# Side-chain substitutions in a minibinder against ribosomal protein eL27

This site on the large ribosomal subunit protein eL27 mixes exposed hydrophobic side chains with basic and polar ones, many of them on loops. A binder has to cover the greasy surface while leaving the charged groups either paired or in water.

Target sequence: MGKFMKPGKVVMVLAGRYAGRKAVIVKNIDDGTTDRPYSHALVAGIDRYPRKVTTTMGKKKIAKRSKIKAFVKVFNYNHLMPTRYSVDIPLDKTVVNKDVFRDPALKRKARREAKVKFEERYKTGKNKWFFQKLRSDCNQINK

Starting 72-residue minibinder: EVHFSKEFFKALVYLMMNPETLPEFERKHGDIMERYFPEELAMLRKAYKERDEKMFQEAMYQVIDKIFPPPQ

Here is the predicted structure of the unmutated complex.
Amino acid sequence: MGKFMKPGKVVMVLAGRYAGRKAVIVKNIDDGTTDRPYSHALVAGIDRYPRKVTTTMGKKKIAKRSKIKAFVKVFNYNHLMPTRYSVDIPLDKTVVNKDVFRDPALKRKARREAKVKFEERYKTGKNKWFFQKLRSDCNQINK
Amino acid sequence: EVHFSKEFFKALVYLMMNPETLPEFERKHGDIMERYFPEELAMLRKAYKERDEKMFQEAMYQVIDKIFPPPQ
Repeated sequence: MGKFMKPGKVVMVLAGRYAGRKAVIVKNIDDGTTDRPYSHALVAGIDRYPRKVTTTMGKKKIAKRSKIKAFVKVFNYNHLMPTRYSVDIPLDKTVVNKDVFRDPALKRKARREAKVKFEERYKTGKNKWFFQKLRSDCNQINK
Repeated sequence: EVHFSKEFFKALVYLMMNPETLPEFERKHGDIMERYFPEELAMLRKAYKERDEKMFQEAMYQVIDKIFPPPQ
């Protein structure tokens, strides 16, 4: 059971506001907690995907198109589809953790940490699958 | 263009976590699997019979890769 859900694993969100979005597991909790007595995971994911860039674009256009809007959220395992992919994006666990949901300022800082690290990784060209928006025909999840 | 229900996705995730439930999964979703994932279903059946966890896992990932194909 837990071998599918581990830190760095790329998952697809199946339900809620972020259905169809890709995320990475930051912390998995296979046995639940007192307040969430079911398997769940903290994920950091992509809400707004970066746009494709080319070498012929000017610096301003490249910077604008490389912006990423990130989210952080806790999901029940039943709402996460694991993929075979993993990423090694180094998110600061003192910033991105479950305690951030108690304070909107901490949650904003966690989203910014994810945004910064995702943008840095995107600019290297690594982990392309994670940063690609699914095609319009991938609304398969909501049917 | 092919659309799969939310219930089908949840059933896939459940099967992935609980391979012993393959007969129940086939009873409910076998037609979908034969139509869209016939090779993967054959792998799942073989892995189930032989208790081959690695083959079962690979077949499940192949199904997911078809639904959400990797980028070029």

All structures and outcomes here were computed, so they are plausible predictions that no experiment has checked. Each candidate was made from the running best and compared with it, and its substitutions were carried forward only where stated.

## Glu1 to Leu

Changing Glu1 to Leu left predicted affinity about the same. Neither side chain held a steady target contact from the binder's N-terminal loop, so the added hydrophobic surface apparently had nothing to cover.

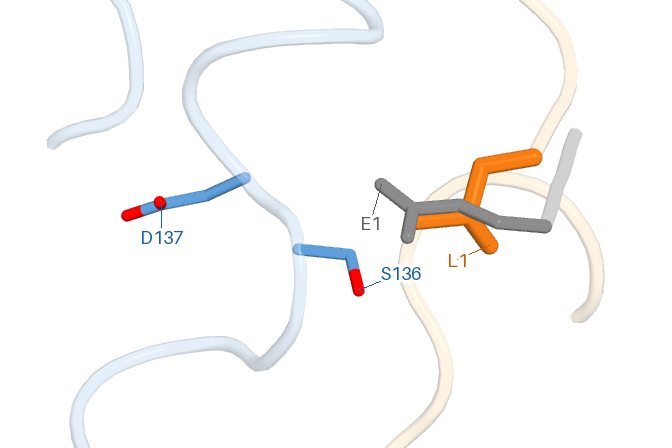
Glu1 to Leu near target Ser136 and Asp137, with the old side chain gray, the new one orange and target residues blue. Here and below, any dashes link polar atoms that lie close in one sampled model; only those that persist from model to model count as bonds in the text.

## Val2 to Leu

The Val2 to Leu candidate scored level with the running best. Valine in this loop only grazed target Gln140, and the longer leucine did no more.

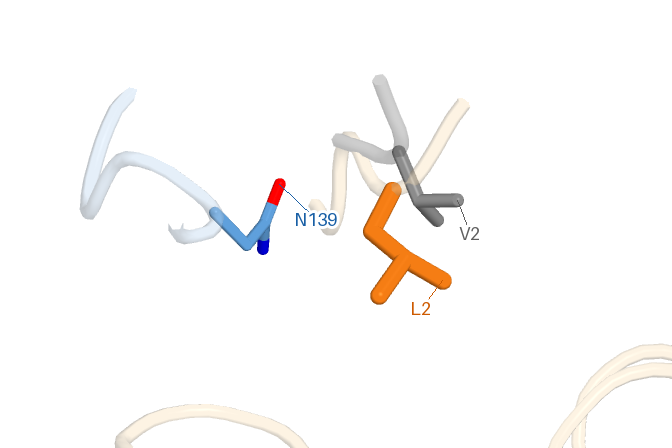
Val2 to Leu, shown with target Asn139.

## Gln57 to Tyr

Gln57 to Tyr, in helix 4, was expected neither to help nor to hurt. Glutamine rested against target Phe4, while tyrosine reached target Lys3 as well. The extra contact brought no evident benefit.

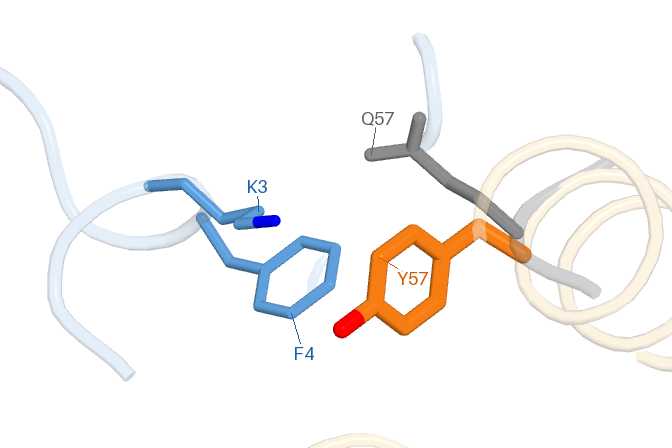
Gln57 to Tyr beside target Lys3 and Phe4.

## Asp65 to Leu

Changing Asp65 to Leu was expected to reduce affinity sharply. From helix 4, aspartate had lain against target Arg84 and formed a salt bridge with it. With leucine, the binder could not be placed reliably on the target. Losing the charge pair is a likely cause, since leucine offers no partner for a guanidinium group.

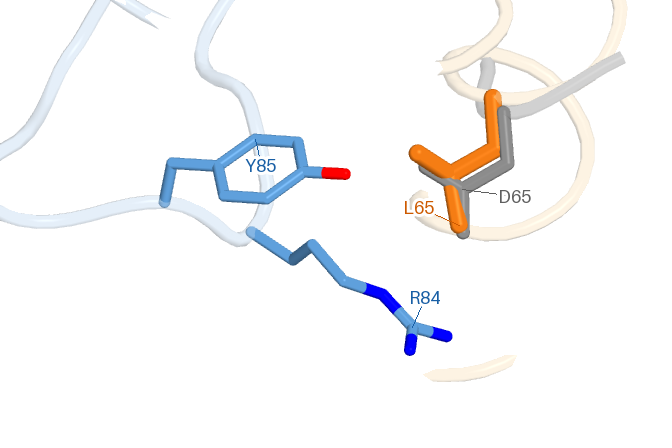
Asp65 to Leu with target Arg84 and Tyr85.

## Lys10 to Met

With Lys10 to Met in helix 1, the candidate scored above the running best. Lysine had only brushed target Asn78 and His79, whereas methionine settled against His79. A flexible, uncharged chain may fit that ring better, and it also removes a positive charge near a basic target. Met10 was carried forward.

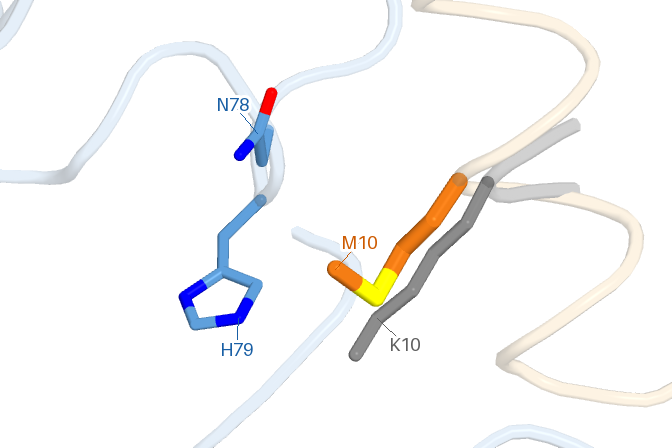
Lys10 to Met beside target Asn78 and His79.

## Lys6 to Glu and Met10 to Leu

Together, Lys6 to Glu and Met10 to Leu were expected to hurt. In helix 1, Lys6 had packed against target Ala15, but glutamate only skimmed target Ala15 and Lys143. Leucine contacted target Asn78 in place of His79. Either change in packing could explain the decline.

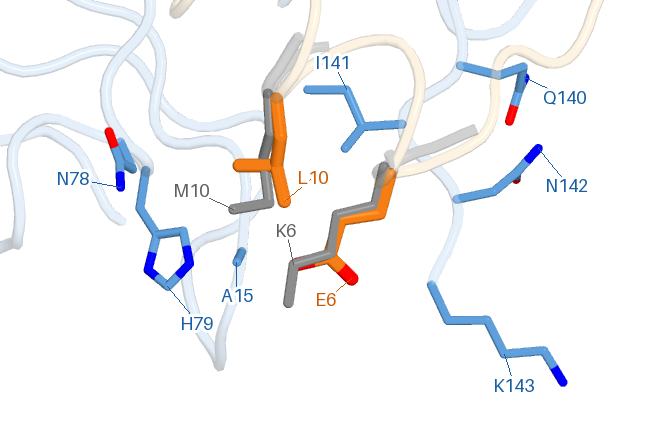
Lys6 to Glu and Met10 to Leu, with target residues including Ala15, Asn78, His79 and Lys143.

## Lys6 to Gln and Ile64 to Val

Pairing Lys6 to Gln with Ile64 to Val was expected to enhance affinity. Glutamine traded lysine's packing against target Ala15 for light contact with target Leu14, Ala15 and Asn142. In helix 4, valine kept isoleucine's contact with target Met81 and added Thr83, while binder Met60 gained contact with target Phe4.

The smaller valine may have let the helix sit more snugly, but neither substitution was tested alone. Both joined the running best.

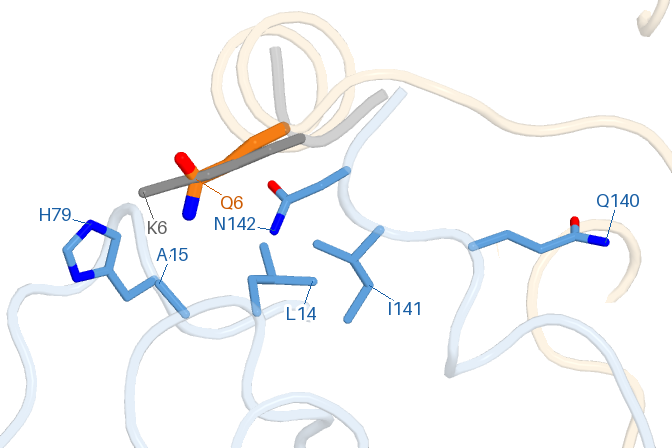
Lys6 to Gln, with target residues including Leu14, Ala15 and Asn142.

## His3 to Tyr

His3 to Tyr made no appreciable difference to predicted affinity. This loop position exchanged a glancing contact with target Gln140 for an equally faint one with Asn139.

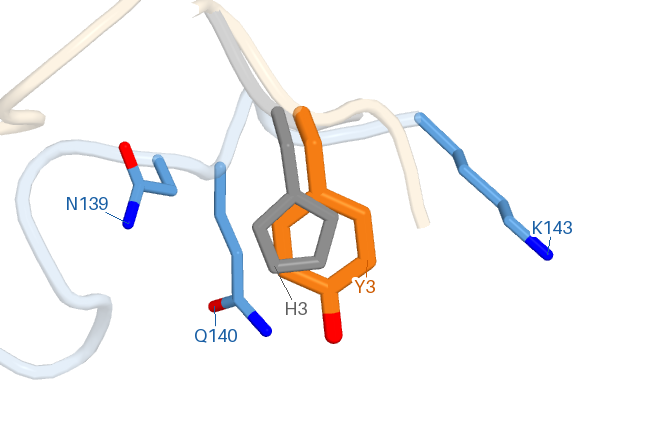
His3 to Tyr near target Asn139, Gln140 and Lys143.

## Gln57 to Met and Glu58 to Lys

The candidate combining Gln57 to Met and Glu58 to Lys, both in helix 4, scored below the running best. Methionine still met target Phe4 but lacked the hydrogen bond that Gln57 now made to the backbone of target Met1. Lysine gave up Glu58's salt bridge with target Arg84 and found no lasting partner.

Elsewhere, binder Met16 and Met17 lost target Phe4 and binder Met10 lost target Asn78, although Met17 gained target Met1. Reversing a charge beside arginine is a plausible cause of the decline, but the two substitutions were not separated.

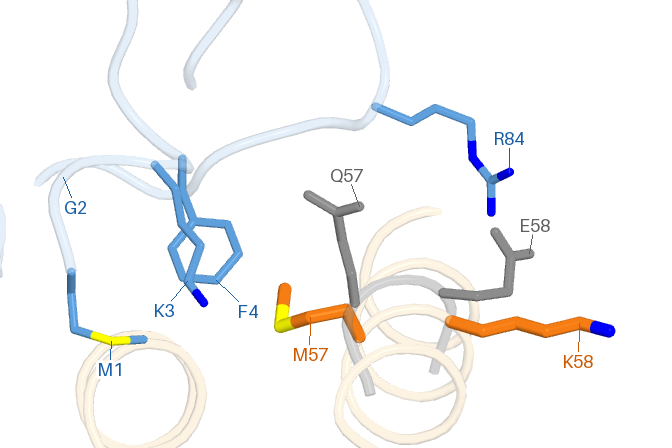
Gln57 to Met and Glu58 to Lys, with target residues including Met1, Phe4 and Arg84.

## Phe4 to Trp

Changing the binder's Phe4 to Trp was expected to be roughly neutral. Phenylalanine had lightly touched target Gln140, Ile141 and Asn142, while tryptophan made a backbone-to-backbone hydrogen bond with Ile141. Such a bond does not involve the larger ring, and it gave no clear advantage.

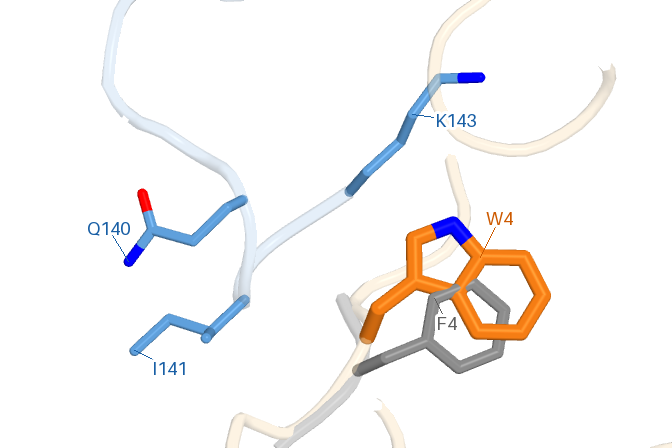
Binder Phe4 to Trp near target Gln140, Ile141 and Lys143.

## Gln57 to Ala

Gln57 to Ala scored about the same as the running best. Alanine still reached target Phe4, although the hydrogen bond to target Met1 disappeared, as did binder Met60's contact with Phe4. Both interactions therefore seemed dispensable.

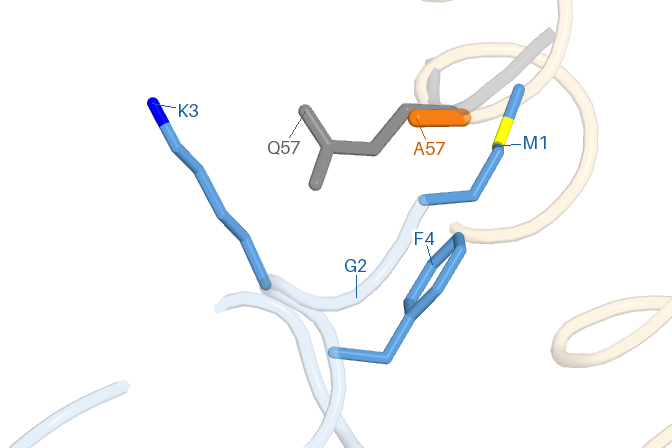
Gln57 to Ala beside target Met1, Gly2, Lys3 and Phe4.

## Phe4 to Tyr

Predicted affinity held steady on changing binder Phe4 to Tyr. The ring stayed in marginal contact with target Gln140 and Asn142 and no longer grazed Ile141. Its new hydroxyl apparently found no useful partner.

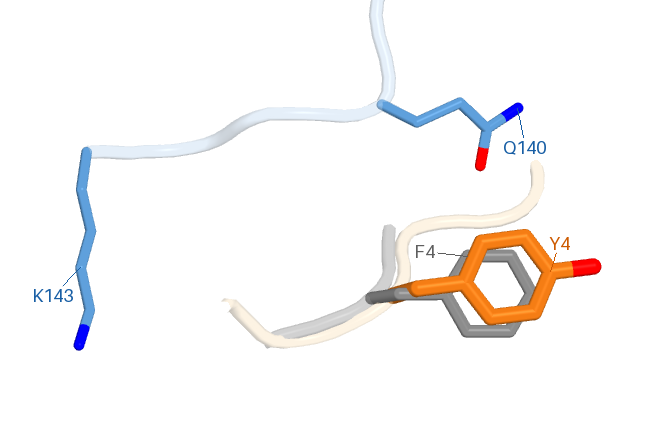
Binder Phe4 to Tyr near target Gln140 and Lys143.

## Phe9 to Tyr and Asp65 to Pro

Combining Phe9 to Tyr with Asp65 to Pro was expected to hurt severely. Phe9, in helix 1, had nestled against target Leu14, Met81 and Ile141, while Asp65 paired with target Arg84. No dependable binding arrangement emerged for this candidate, so its contacts were unknown.

Tyrosine brings a hydroxyl to a hydrophobic patch, and proline both removes the charge and tends to disrupt helices. Either or both could be responsible.

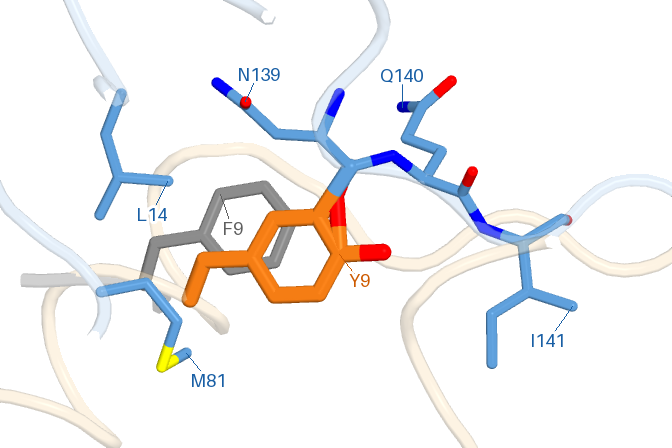
Phe9 to Tyr, with target residues including Leu14, Met81 and Ile141.

## Asp65 to Glu

Asp65 to Glu was expected to reduce affinity. Glutamate preserved the salt bridge with target Arg84 but lost aspartate's packing against it. Charge alone thus seemed insufficient, with the extra methylene probably spoiling the close fit.

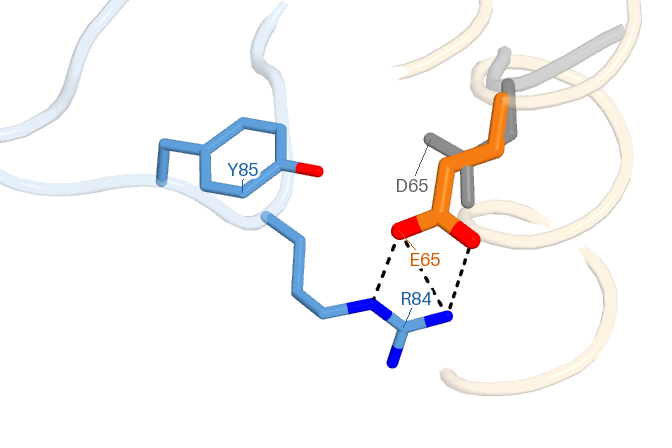
Asp65 to Glu with target Arg84 and Tyr85.

## Phe9 to Leu

The Phe9 to Leu candidate scored above the running best. Leucine kept the contacts with target Leu14 and Met81 and let go of Ile141, while binder Met17 gained target Pro82. A smaller, still nonpolar side chain may have let helix 1 seat better. Leu9 was carried forward.

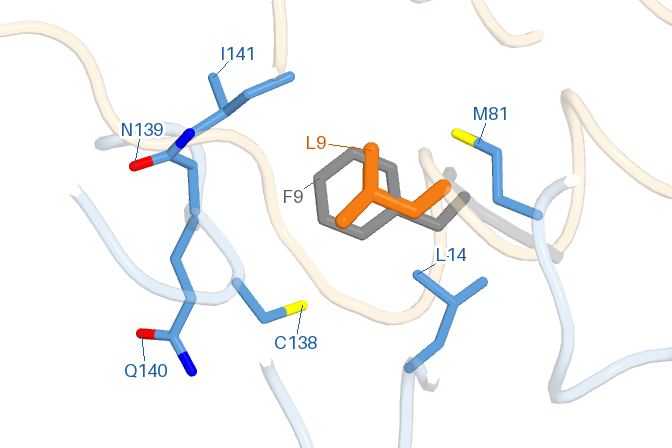
Phe9 to Leu, with target residues including Leu14, Met81 and Ile141.

## Pro69 to Tyr

Pro69 to Tyr, in the binder's C-terminal loop, was expected to hurt. Proline had made only faint contact with target Trp129 and Leu134, whereas tyrosine lay against target Lys22, Thr83, Tyr85 and Leu134. However, binder Met60 lost target Phe4, and binder Pro71 lost target Gln132. Accommodating the ring, or giving up proline's rigidity, may have cost more than the new packing returned.

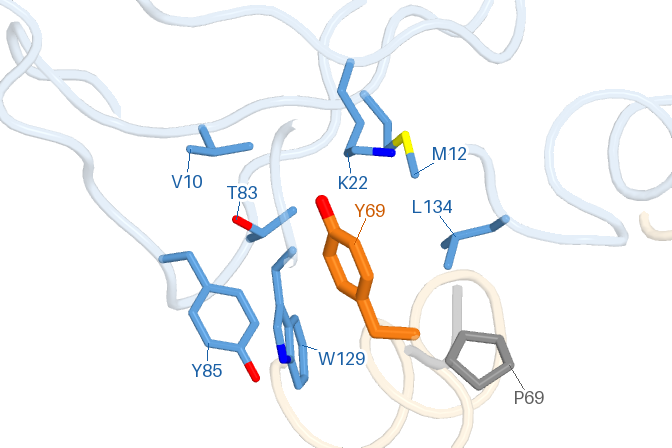
Pro69 to Tyr, with target residues including Lys22, Thr83, Tyr85, Trp129 and Leu134.

## The overall best design

The best design carried Lys6 to Gln, Phe9 to Leu, Lys10 to Met and Ile64 to Val. It scored far above the start, and its interface was predicted with confidence.

Its sequence: EVHFSQEFLMALVYLMMNPETLPEFERKHGDIMERYFPEELAMLRKAYKERDEKMFQEAMYQVVDKIFPPPQ

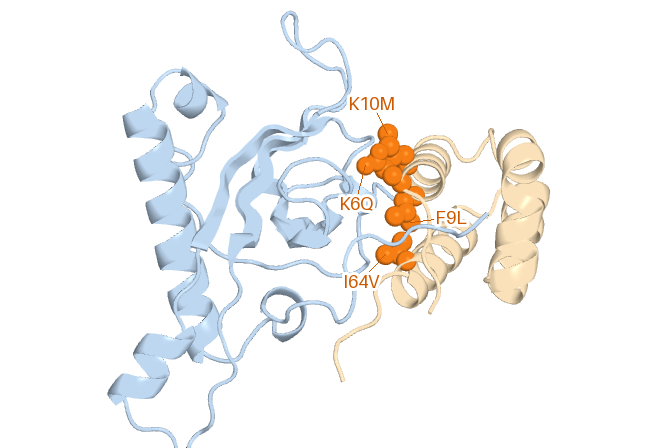
The whole complex, with the target pale blue, the binder pale orange and side chains that differ from the start as orange spheres.

## What this target wants from a binder

The predictions favored a hydrophobic face centered on target Met81, which was covered by binder Leu9, Leu12, Val13, Val64 and Phe68. Binder Met16, Met17, Met60 and Tyr61 gathered around target Phe4, with Tyr61 also hydrogen bonding to target Lys9. Of these positions, only 9 and 64 were varied.

On the binder, the preferred choices were leucine over phenylalanine at 9, methionine at 10 against target His79, and Gln6 with Val64 as a pair. In the best design, Gln6 hydrogen bonded to the backbone of target Leu14. Acidic partners suited target Arg84, especially a short aspartate at binder position 65 and probably glutamate at 58.

The predictions argued against lengthening or neutralizing Asp65 and against tyrosine at 69. Lysine at 58, tyrosine at 9, glutamate at 6 and leucine at 10 were suspect, but appeared only in double substitutions. Binder positions 1 to 4 and 57 tolerated every single substitution tried, so an added contact was not in itself a reason to expect tighter binding.